# Tuning a nanobody against a Suppressor of fused domain protein

The target is a Suppressor of fused domain protein from Micrococcaceae, possibly one domain of it. The site covers a helix, a short strand and their neighbouring loops.

Target sequence: MAHLVEHLEQYLGTIAVGWSKDADGHPQHAQVIRLVDGPIEGVTSYSTLGLSRYPLAVPGKASVRMELLIMVRSGHFERFVPSILQQLVDGVIHQGRAPLRGEVIGPWGPLDPDTGLEAFYFGIPVYQPKAFATCEDPEGPIVISWLMPLYPAEAGFVSTHGWPALEDLLAEHDPDLTDWRRPSLPVHTI

Starting nanobody, 125 residues: DVQLVESGGGLVQPGGSLRLSCAASGFTSSIILMGWFRQAPGKEREFIGAIRRFPGVPYYAISERGRFTISRDNSKNTLYLQMNSLRPEDTAVYYCAAIVNIWGRSPREESYDYWGQGTLVTVSS

Co-folded model of the target and the binder:
Amino acid sequence: MAHLVEHLEQYLGTIAVGWSKDADGHPQHAQVIRLVDGPIEGVTSYSTLGLSRYPLAVPGKASVRMELLIMVRSGHFERFVPSILQQLVDGVIHQGRAPLRGEVIGPWGPLDPDTGLEAFYFGIPVYQPKAFATCEDPEGPIVISWLMPLYPAEAGFVSTHGWPALEDLLAEHDPDLTDWRRPSLPVHTI
Amino acid sequence: DVQLVESGGGLVQPGGSLRLSCAASGFTSSIILMGWFRQAPGKEREFIGAIRRFPGVPYYAISERGRFTISRDNSKNTLYLQMNSLRPEDTAVYYCAAIVNIWGRSPREESYDYWGQGTLVTVSS
Repeated sequence: MAHLVEHLEQYLGTIAVGWSKDADGHPQHAQVIRLVDGPIEGVTSYSTLGLSRYPLAVPGKASVRMELLIMVRSGHFERFVPSILQQLVDGVIHQGRAPLRGEVIGPWGPLDPDTGLEAFYFGIPVYQPKAFATCEDPEGPIVISWLMPLYPAEAGFVSTHGWPALEDLLAEHDPDLTDWRRPSLPVHTI
Repeated sequence: DVQLVESGGGLVQPGGSLRLSCAASGFTSSIILMGWFRQAPGKEREFIGAIRRFPGVPYYAISERGRFTISRDNSKNTLYLQMNSLRPEDTAVYYCAAIVNIWGRSPREESYDYWGQGTLVTVSS
């Protein structure tokens, strides 16, 4: 845990707030933390803390240790992020299955009343140096999985054309993935 | 396990209103999304709409606009369907359903892991 906290603060900023209980006051299996004043100006990060204590299955491989990351513009769309991340970490623990790069969850309706984003893509955190993506912990490496918000059409595109095609579009258009009002990628073209 | 129990169905005249309730119990912290479906006699089950616990904003099928309102009481794990201006074609068994698997996708019926028994709504002149 101490190695993980140091790793997160080194790349994401200072821990300002932590949640160890859900919206109903029940203890969570893992904490959610809010990190501020990081090297990316105007961005607030939300990470799980302690998901890595639960083995997550990977088909045909040993289990993996992981934490989940959401990044959002500071002061924008933050209200529901802790609750969403709490629900997701609980769901991941109960399913016992690692979300892998290229996988999509949702759509499930809006992530916030003021956005059309409804899904998440699991990716490698590309806004930080490559060393951030894996925390070297004495009990084994911990993968940092980045949750990119997607519009329903973008989620459908991944299902139809595969995740490498989505990442090609991301590389071409370079949208601000911390902006929950970003323009949609042109995924309606075949 | 999650258990869902619908209530509030019954006989109503055209133009009337009904409010359906769905009480969730059991391991309710695992619920990602709750939704309403209906099945008219001789027809396939159809999606009405759904709501996430957070942010608590309802999402509706394109064909269901203006007459039905989905809401939820966060403190009671209870989902509601307010139906107004009811018509004879709204006669159906109404089902509450829940997704607990983070890999499921609304509005796909097969993604819903738990279902209530249904409550009959009859709109008759």

All structures and binding effects here are model predictions, so experiments might disagree. Numbering is sequential along each chain, with no antibody scheme. Mutations are always in the binder, and the residues they touch are the target's. Each mutant is made from the running best, initially the starting design.

## Around target Gln87 and Trp108

The first mutant changes isoleucine 32 to leucine and arginine 105 to proline. Ile32 in CDR1 rests against target Gln87 and Trp108, while Arg105 in CDR3 touches Gly106 and hydrogen-bonds to Ser159. Relative to the running best, the pair weakens the predicted association. Leu32 keeps both partners but Pro105 has no stable one, so the proline is the likelier cause.

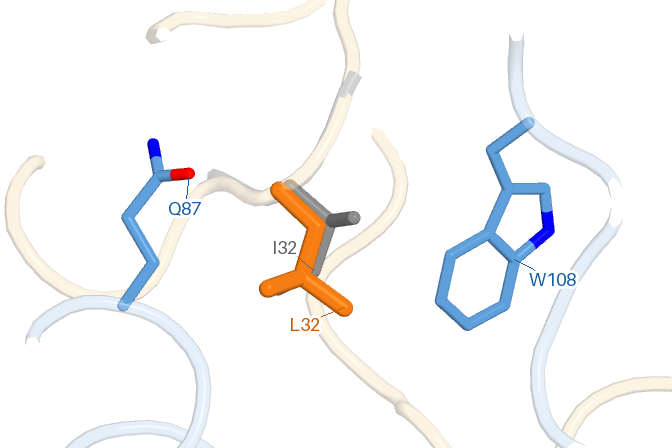
Isoleucine 32 to leucine, with the old side chain gray, the new one orange, and target Gln87 and Trp108 blue. The close-ups each come from a single predicted structure, whose polar contacts are dashed; some don't hold up in repeat predictions, and the text doesn't count them.

Next come serines 29 and 30 to lysine, with arginine 53 to histidine. Ser29 grazes target Asp90, Ser30 has no lasting contact, and Arg53 in CDR2 forms a salt bridge with Asp24. With these mutations, the binder is predicted to bind far worse. It cannot be placed reliably on the target, so no contacts explain why.

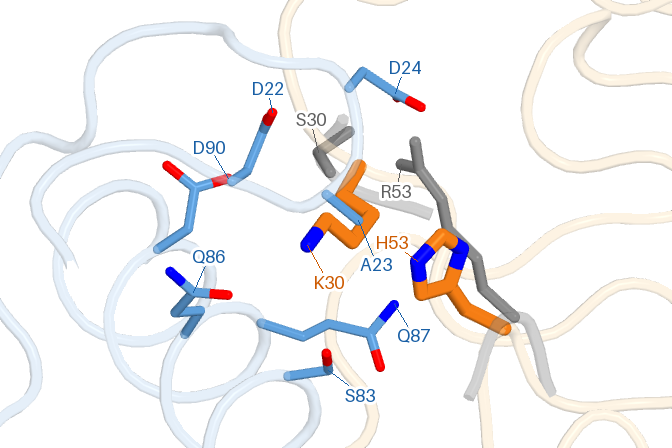
Serine 30 to lysine and arginine 53 to histidine, overlaid on the earlier pose near target Asp24, Gln87 and Asp90.

Isoleucine 31 to histidine alters a residue whose backbone hydrogen-bonds to target Gln87. If tested, it is expected to come out far behind the running best. No trustworthy pose emerges; the ring may fit poorly beside the helix, but that is a guess.

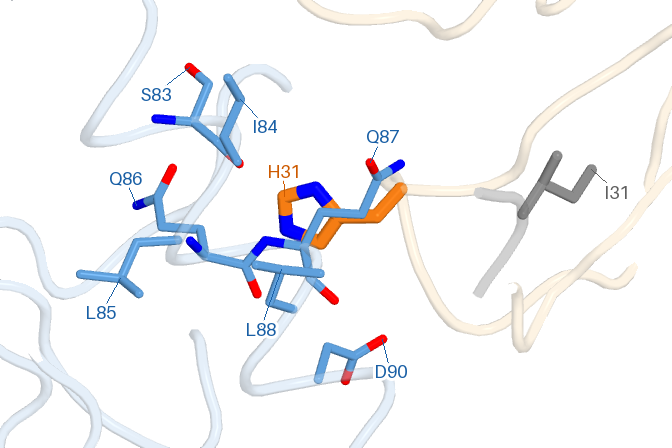
Isoleucine 31 to histidine, overlaid on the earlier pose near target Ser83, Gln87 and Asp90.

Arginine 52 to asparagine replaces a CDR2 side chain lying against target Trp108. This strengthens the modelled association and is carried forward. Asn52 hydrogen-bonds to the target backbone at Trp108 and Pro110, and binder Phe54 gains Gln87, although Ile31 loses its bond there. A short amide apparently suits this loop's exposed backbone.

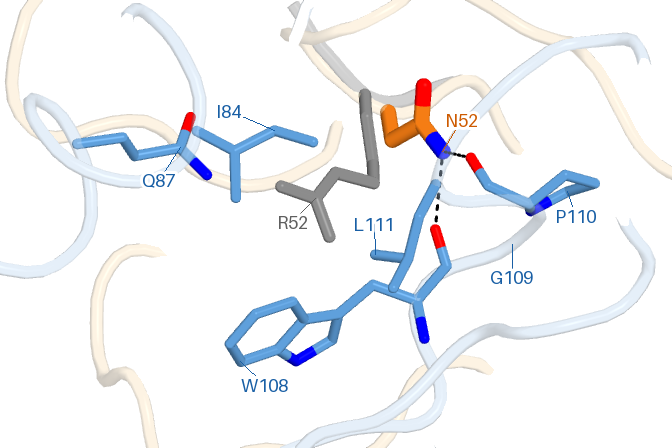
Arginine 52 to asparagine, with target Trp108, Gly109 and Pro110.

## Along the target loop from Gly106 to Pro113

The next mutant combines serine 29 to arginine, arginine 105 to asparagine and proline 107 to tyrosine. Ser29 now brushes target Asp22, Arg105 bonds to Ser159, and the binder's Pro107 has no regular partner. The binder ends up with far better predicted binding, and all three mutations stay.

Arg29 meets target His26, Asn105 and Tyr107 both lie against target Pro107, and Tyr107 hydrogen-bonds to Glu118. Binder Gly104 and Ser106 also gain bonds to the target backbone. CDR3 seems to sit more snugly along the loop, though no single mutation can be credited.

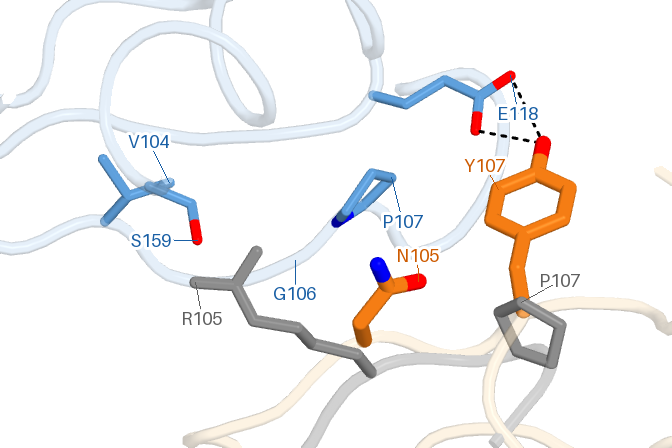
Arginine 105 to asparagine and proline 107 to tyrosine, with target Pro107, Glu118 and Ser159.

Asparagine 52 to valine and asparagine 105 to histidine replace, respectively, the amide bonded to the target backbone and the one against target Pro107. This mutant is expected to finish far behind the running best. Val52 merely touches Trp108, His105 skims Gly106, and binder Pro55 loses Asp112 and Pro113. Valine's side chain cannot hydrogen-bond, which probably loosens CDR2, but the histidine may contribute.

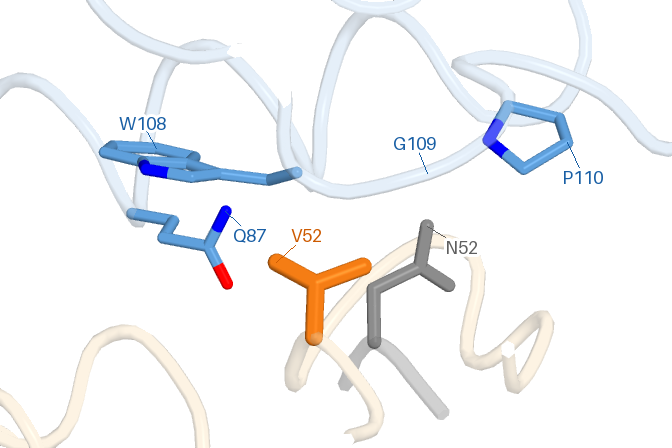
Asparagine 52 to valine, with target Gln87, Trp108 and Pro110.

Isoleucine 32 to tryptophan comes with arginine 53 to threonine and glycine 104 to leucine. Ile32 touches target Gln87, Arg53 pairs with Asp24, and Gly104 bonds backbone to backbone with Gly106. Relative to the running best, the computed association weakens. Trp32 adds Leu88 and Trp108, Thr53 touches Gln87, and the Leu104 backbone bonds to Trp108 instead. Losing the salt bridge and the Gly106 bond may outweigh the extra packing.

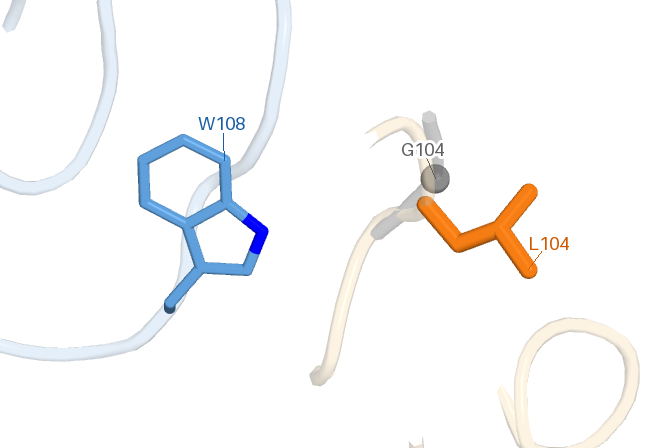
Glycine 104 to leucine, with target Trp108.

Valine 57 to aspartate is paired with isoleucine 102 to methionine. Val57 covers target Pro110 and Pro113, while Ile102 sits on Gly91 and Val92 and bonds through its backbone to Trp108. The binder ends up binding worse in the model. Asp57 keeps only Pro113; Met102 reaches more hydrophobic residues but lacks the backbone bond. A charge against nonpolar proline rings is a plausible cost.

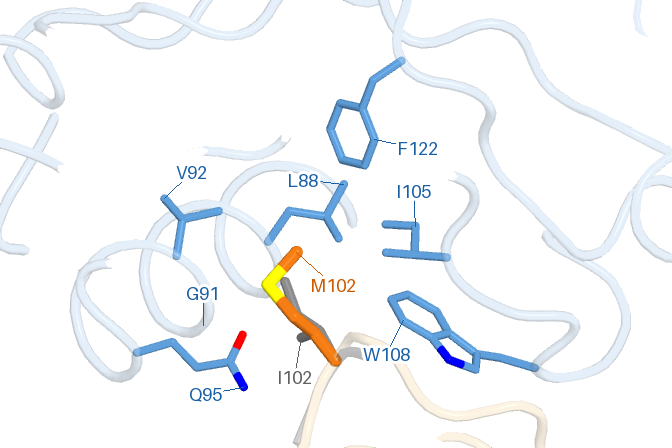
Isoleucine 102 to methionine, with target Leu88, Gly91, Val92, Ile105 and Trp108.

Another mutant takes phenylalanine 54 to histidine, tryptophan 103 to aspartate and serine 106 to leucine. Phe54 touches target Ala23, Ser83 and Gln87; Trp103 lies among Gln95, Arg97, Pro99, Glu103, Ile105 and Phe122; Ser106 bonds to the Pro107 backbone. If tested, it is predicted to fall far behind the running best. No dependable pose remains. Aspartate could hardly fill the indole's space, making it my main suspect, though it is not tried alone.

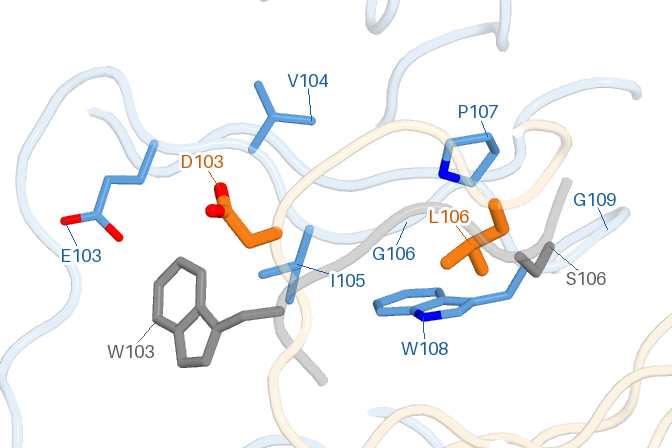
Tryptophan 103 to aspartate and serine 106 to leucine, with target Glu103 through Gly109.

Isoleucine 32 to leucine now joins valine 57 to isoleucine and tyrosine 107 to arginine. The old residues contact target Gln87, the Pro110 and Pro113 pair, and Pro107 and Glu118, respectively. Together the mutations weaken the predicted association. Leu32 adds Trp108, Ile57 adds Asp112, and Arg107 forms a salt bridge with Glu118 but leaves target Pro107. Charge pairing may not make up for an aromatic ring against proline.

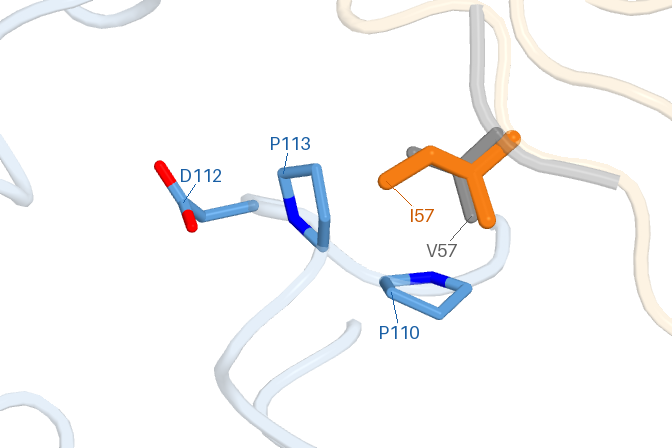
Valine 57 to isoleucine, with target Pro110, Asp112 and Pro113.

## The target helix and its flanking loops

Proline 55 to glutamate accompanies valine 57 to isoleucine. Pro55 nestles against target Phe80, Leu111, Asp112 and Pro113, and Val57 against Pro110 and Pro113. As for this pair, modelled binding ends up far worse. Glu55 keeps those neighbours but brings its negative charge close to Asp112, so repulsion is a likely reason. Ile57 trades Pro110 for Asp112.

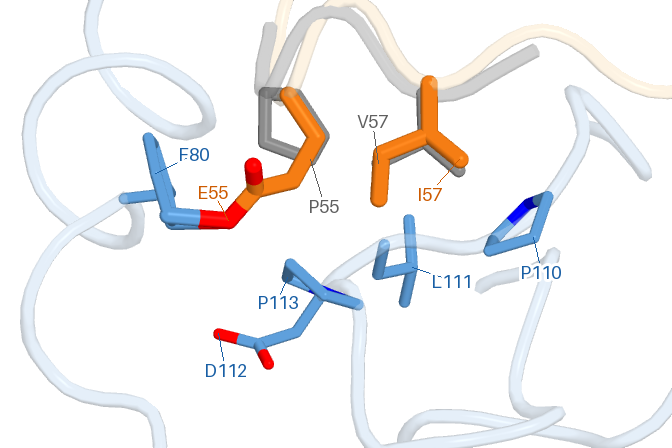
Proline 55 to glutamate and valine 57 to isoleucine, with target Phe80 and Pro110 through Pro113.

Next are leucine 33 to valine and phenylalanine 54 to leucine. Leu33 touches target Trp108, and Phe54 touches Ala23, Ser83 and Gln87. This mutant is expected to come out ahead of the running best, and replaces it. Val33 retains Trp108 and Leu54 retains Ser83 and Gln87, while the Ala23 contact and binder Arg53's salt bridge disappear. Smaller side chains may seat more easily, but the contacts do not explain the gain.

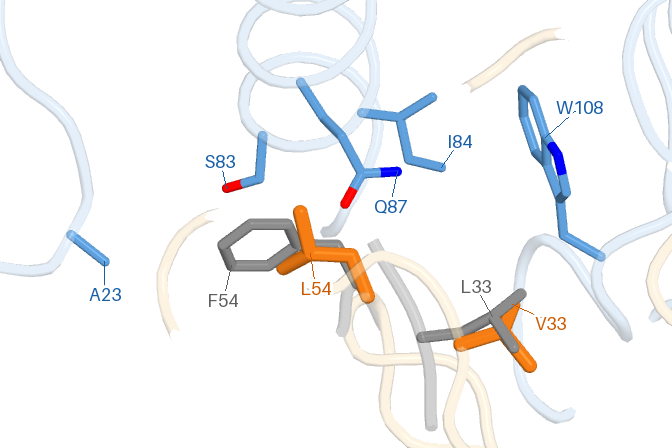
Phenylalanine 54 to leucine and leucine 33 to valine, with target Ala23, Ser83, Gln87 and Trp108.

Isoleucine 32 to leucine returns with leucine 54 to asparagine and asparagine 105 to phenylalanine. Ile32 touches target Gln87 and Trp108, Leu54 touches Ser83 and Gln87, and Asn105 touches Pro107. Relative to the running best, the trio weakens the computed association. Asn54 hydrogen-bonds to Gln87 and Phe105 keeps Pro107, but binder Leu32 and Gly104 lose Trp108, and Arg29 moves from His26 to His94. A looser hold on Trp108 could be responsible.

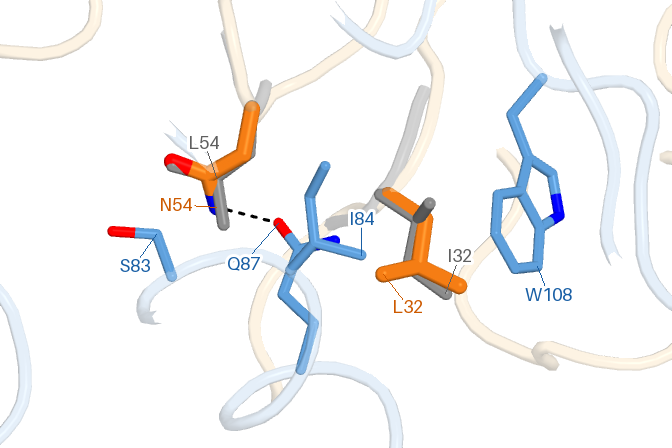
Leucine 54 to asparagine and isoleucine 32 to leucine, with target Ser83, Gln87 and Trp108.

Proline 55 to asparagine is also combined with isoleucine 32 to leucine. Pro55 currently contacts target Phe80, Leu111 and Asp112, and Ile32 spans Gln87 and Trp108. The binder is predicted to end up binding worse. Asn55 keeps Phe80 and bonds to the Pro110 and Leu111 backbone, while Leu32 loses Gln87. The new bonds may not repay the loss of proline's rigid, nonpolar ring.

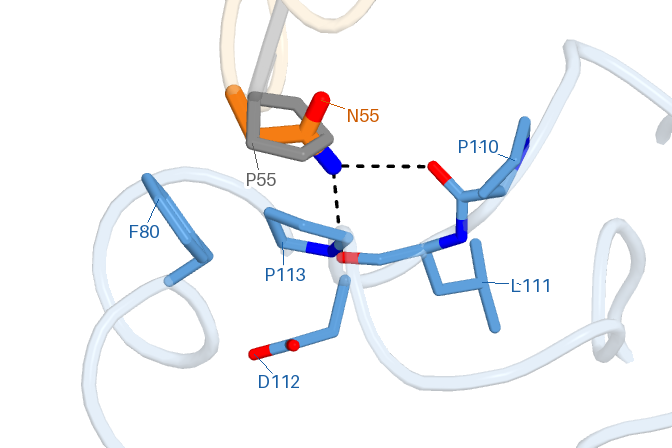
Proline 55 to asparagine, with target Phe80, Pro110 and Leu111.

Arginine 29 to serine and tyrosine 107 to proline restore two starting residues. Arg29 hydrogen-bonds to target His26, and Tyr107 engages Pro107 and Glu118. If tested, this mutant is expected to trail the running best by a wide margin. Ser29 makes only glancing contacts, the new proline holds none, and binder Gly104 and Asn105 lose Gly106 and Pro107, respectively. This suggests that Arg29, Tyr107 or both provide substantial support.

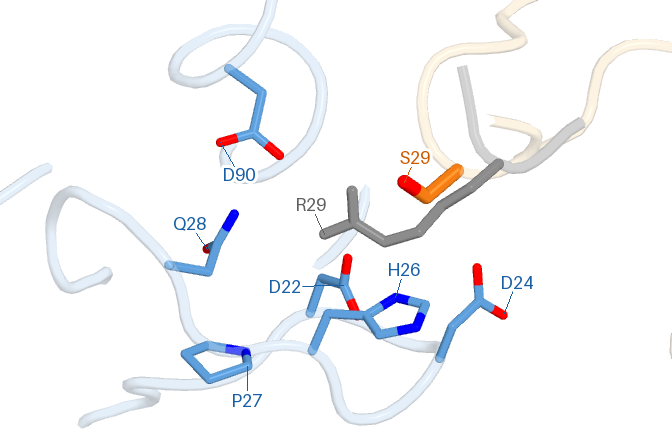
Arginine 29 to serine, with target Asp22, Asp24 and His26.

Asparagine 52 to serine, proline 55 to isoleucine and tyrosine 59 to threonine all fall in CDR2. Asn52 and Tyr59 bond to the target loop's backbone, Tyr59 also covers Trp108 through Pro110, and Pro55 touches Phe80, Leu111 and Asp112. The mutations greatly weaken the predicted association. Ile55 adds Pro110, but Ser52 only touches Trp108 and Thr59 only Pro110. The shorter side chains probably cannot reach to make those hydrogen bonds.

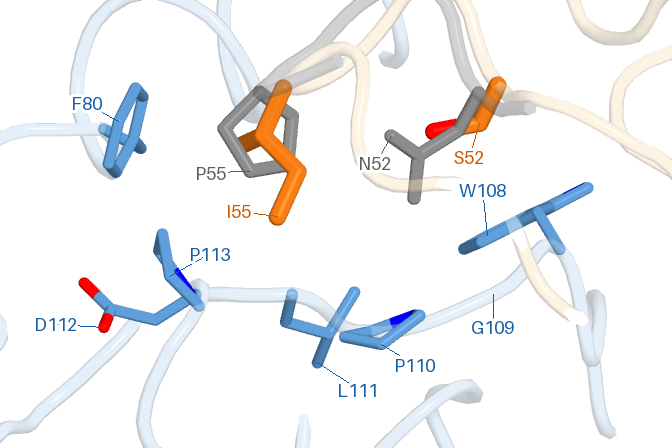
Proline 55 to isoleucine and asparagine 52 to serine, with target Phe80 and Trp108 through Pro113.

## The whole interface

The overall best carries Arg29, Val33, Asn52, Leu54, Asn105 and Tyr107, and is predicted to bind far better than the start, with a confidently modelled interface.

Final sequence: DVQLVESGGGLVQPGGSLRLSCAASGFTRSIIVMGWFRQAPGKEREFIGAINRLPGVPYYAISERGRFTISRDNSKNTLYLQMNSLRPEDTAVYYCAAIVNIWGNSYREESYDYWGQGTLVTVSS

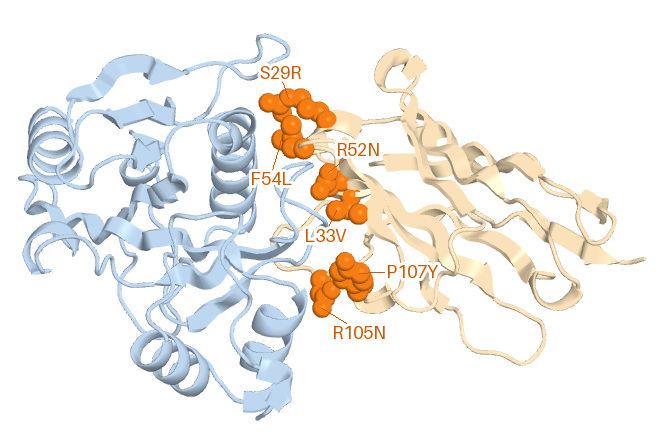
The final complex, with the target pale blue, the binder pale orange and the changed side chains as orange spheres.

The predictions favor a binder that follows the target loop from Gly106 to Pro113 and hydrogen-bonds to its backbone. The small amide of binder Asn52 is the only gain isolated by a single mutation. Binder Tyr59, Gly104 and Ser106 extend that network.

Evidence elsewhere comes from combined mutations. On the binder, it favors a large aromatic at 103, a hydrogen-bonding aromatic at 107, and arginine at 29 alongside asparagine at 105. Aliphatic side chains suit 32, 33, 54, 57 and 102, and proline suits 55.

The predictions argue against histidine at binder position 31 and, less directly, against acids at 55, 57 or 103 and leucine at 32. They also warn against adding contacts at the expense of the hydrogen bonds along the target loop.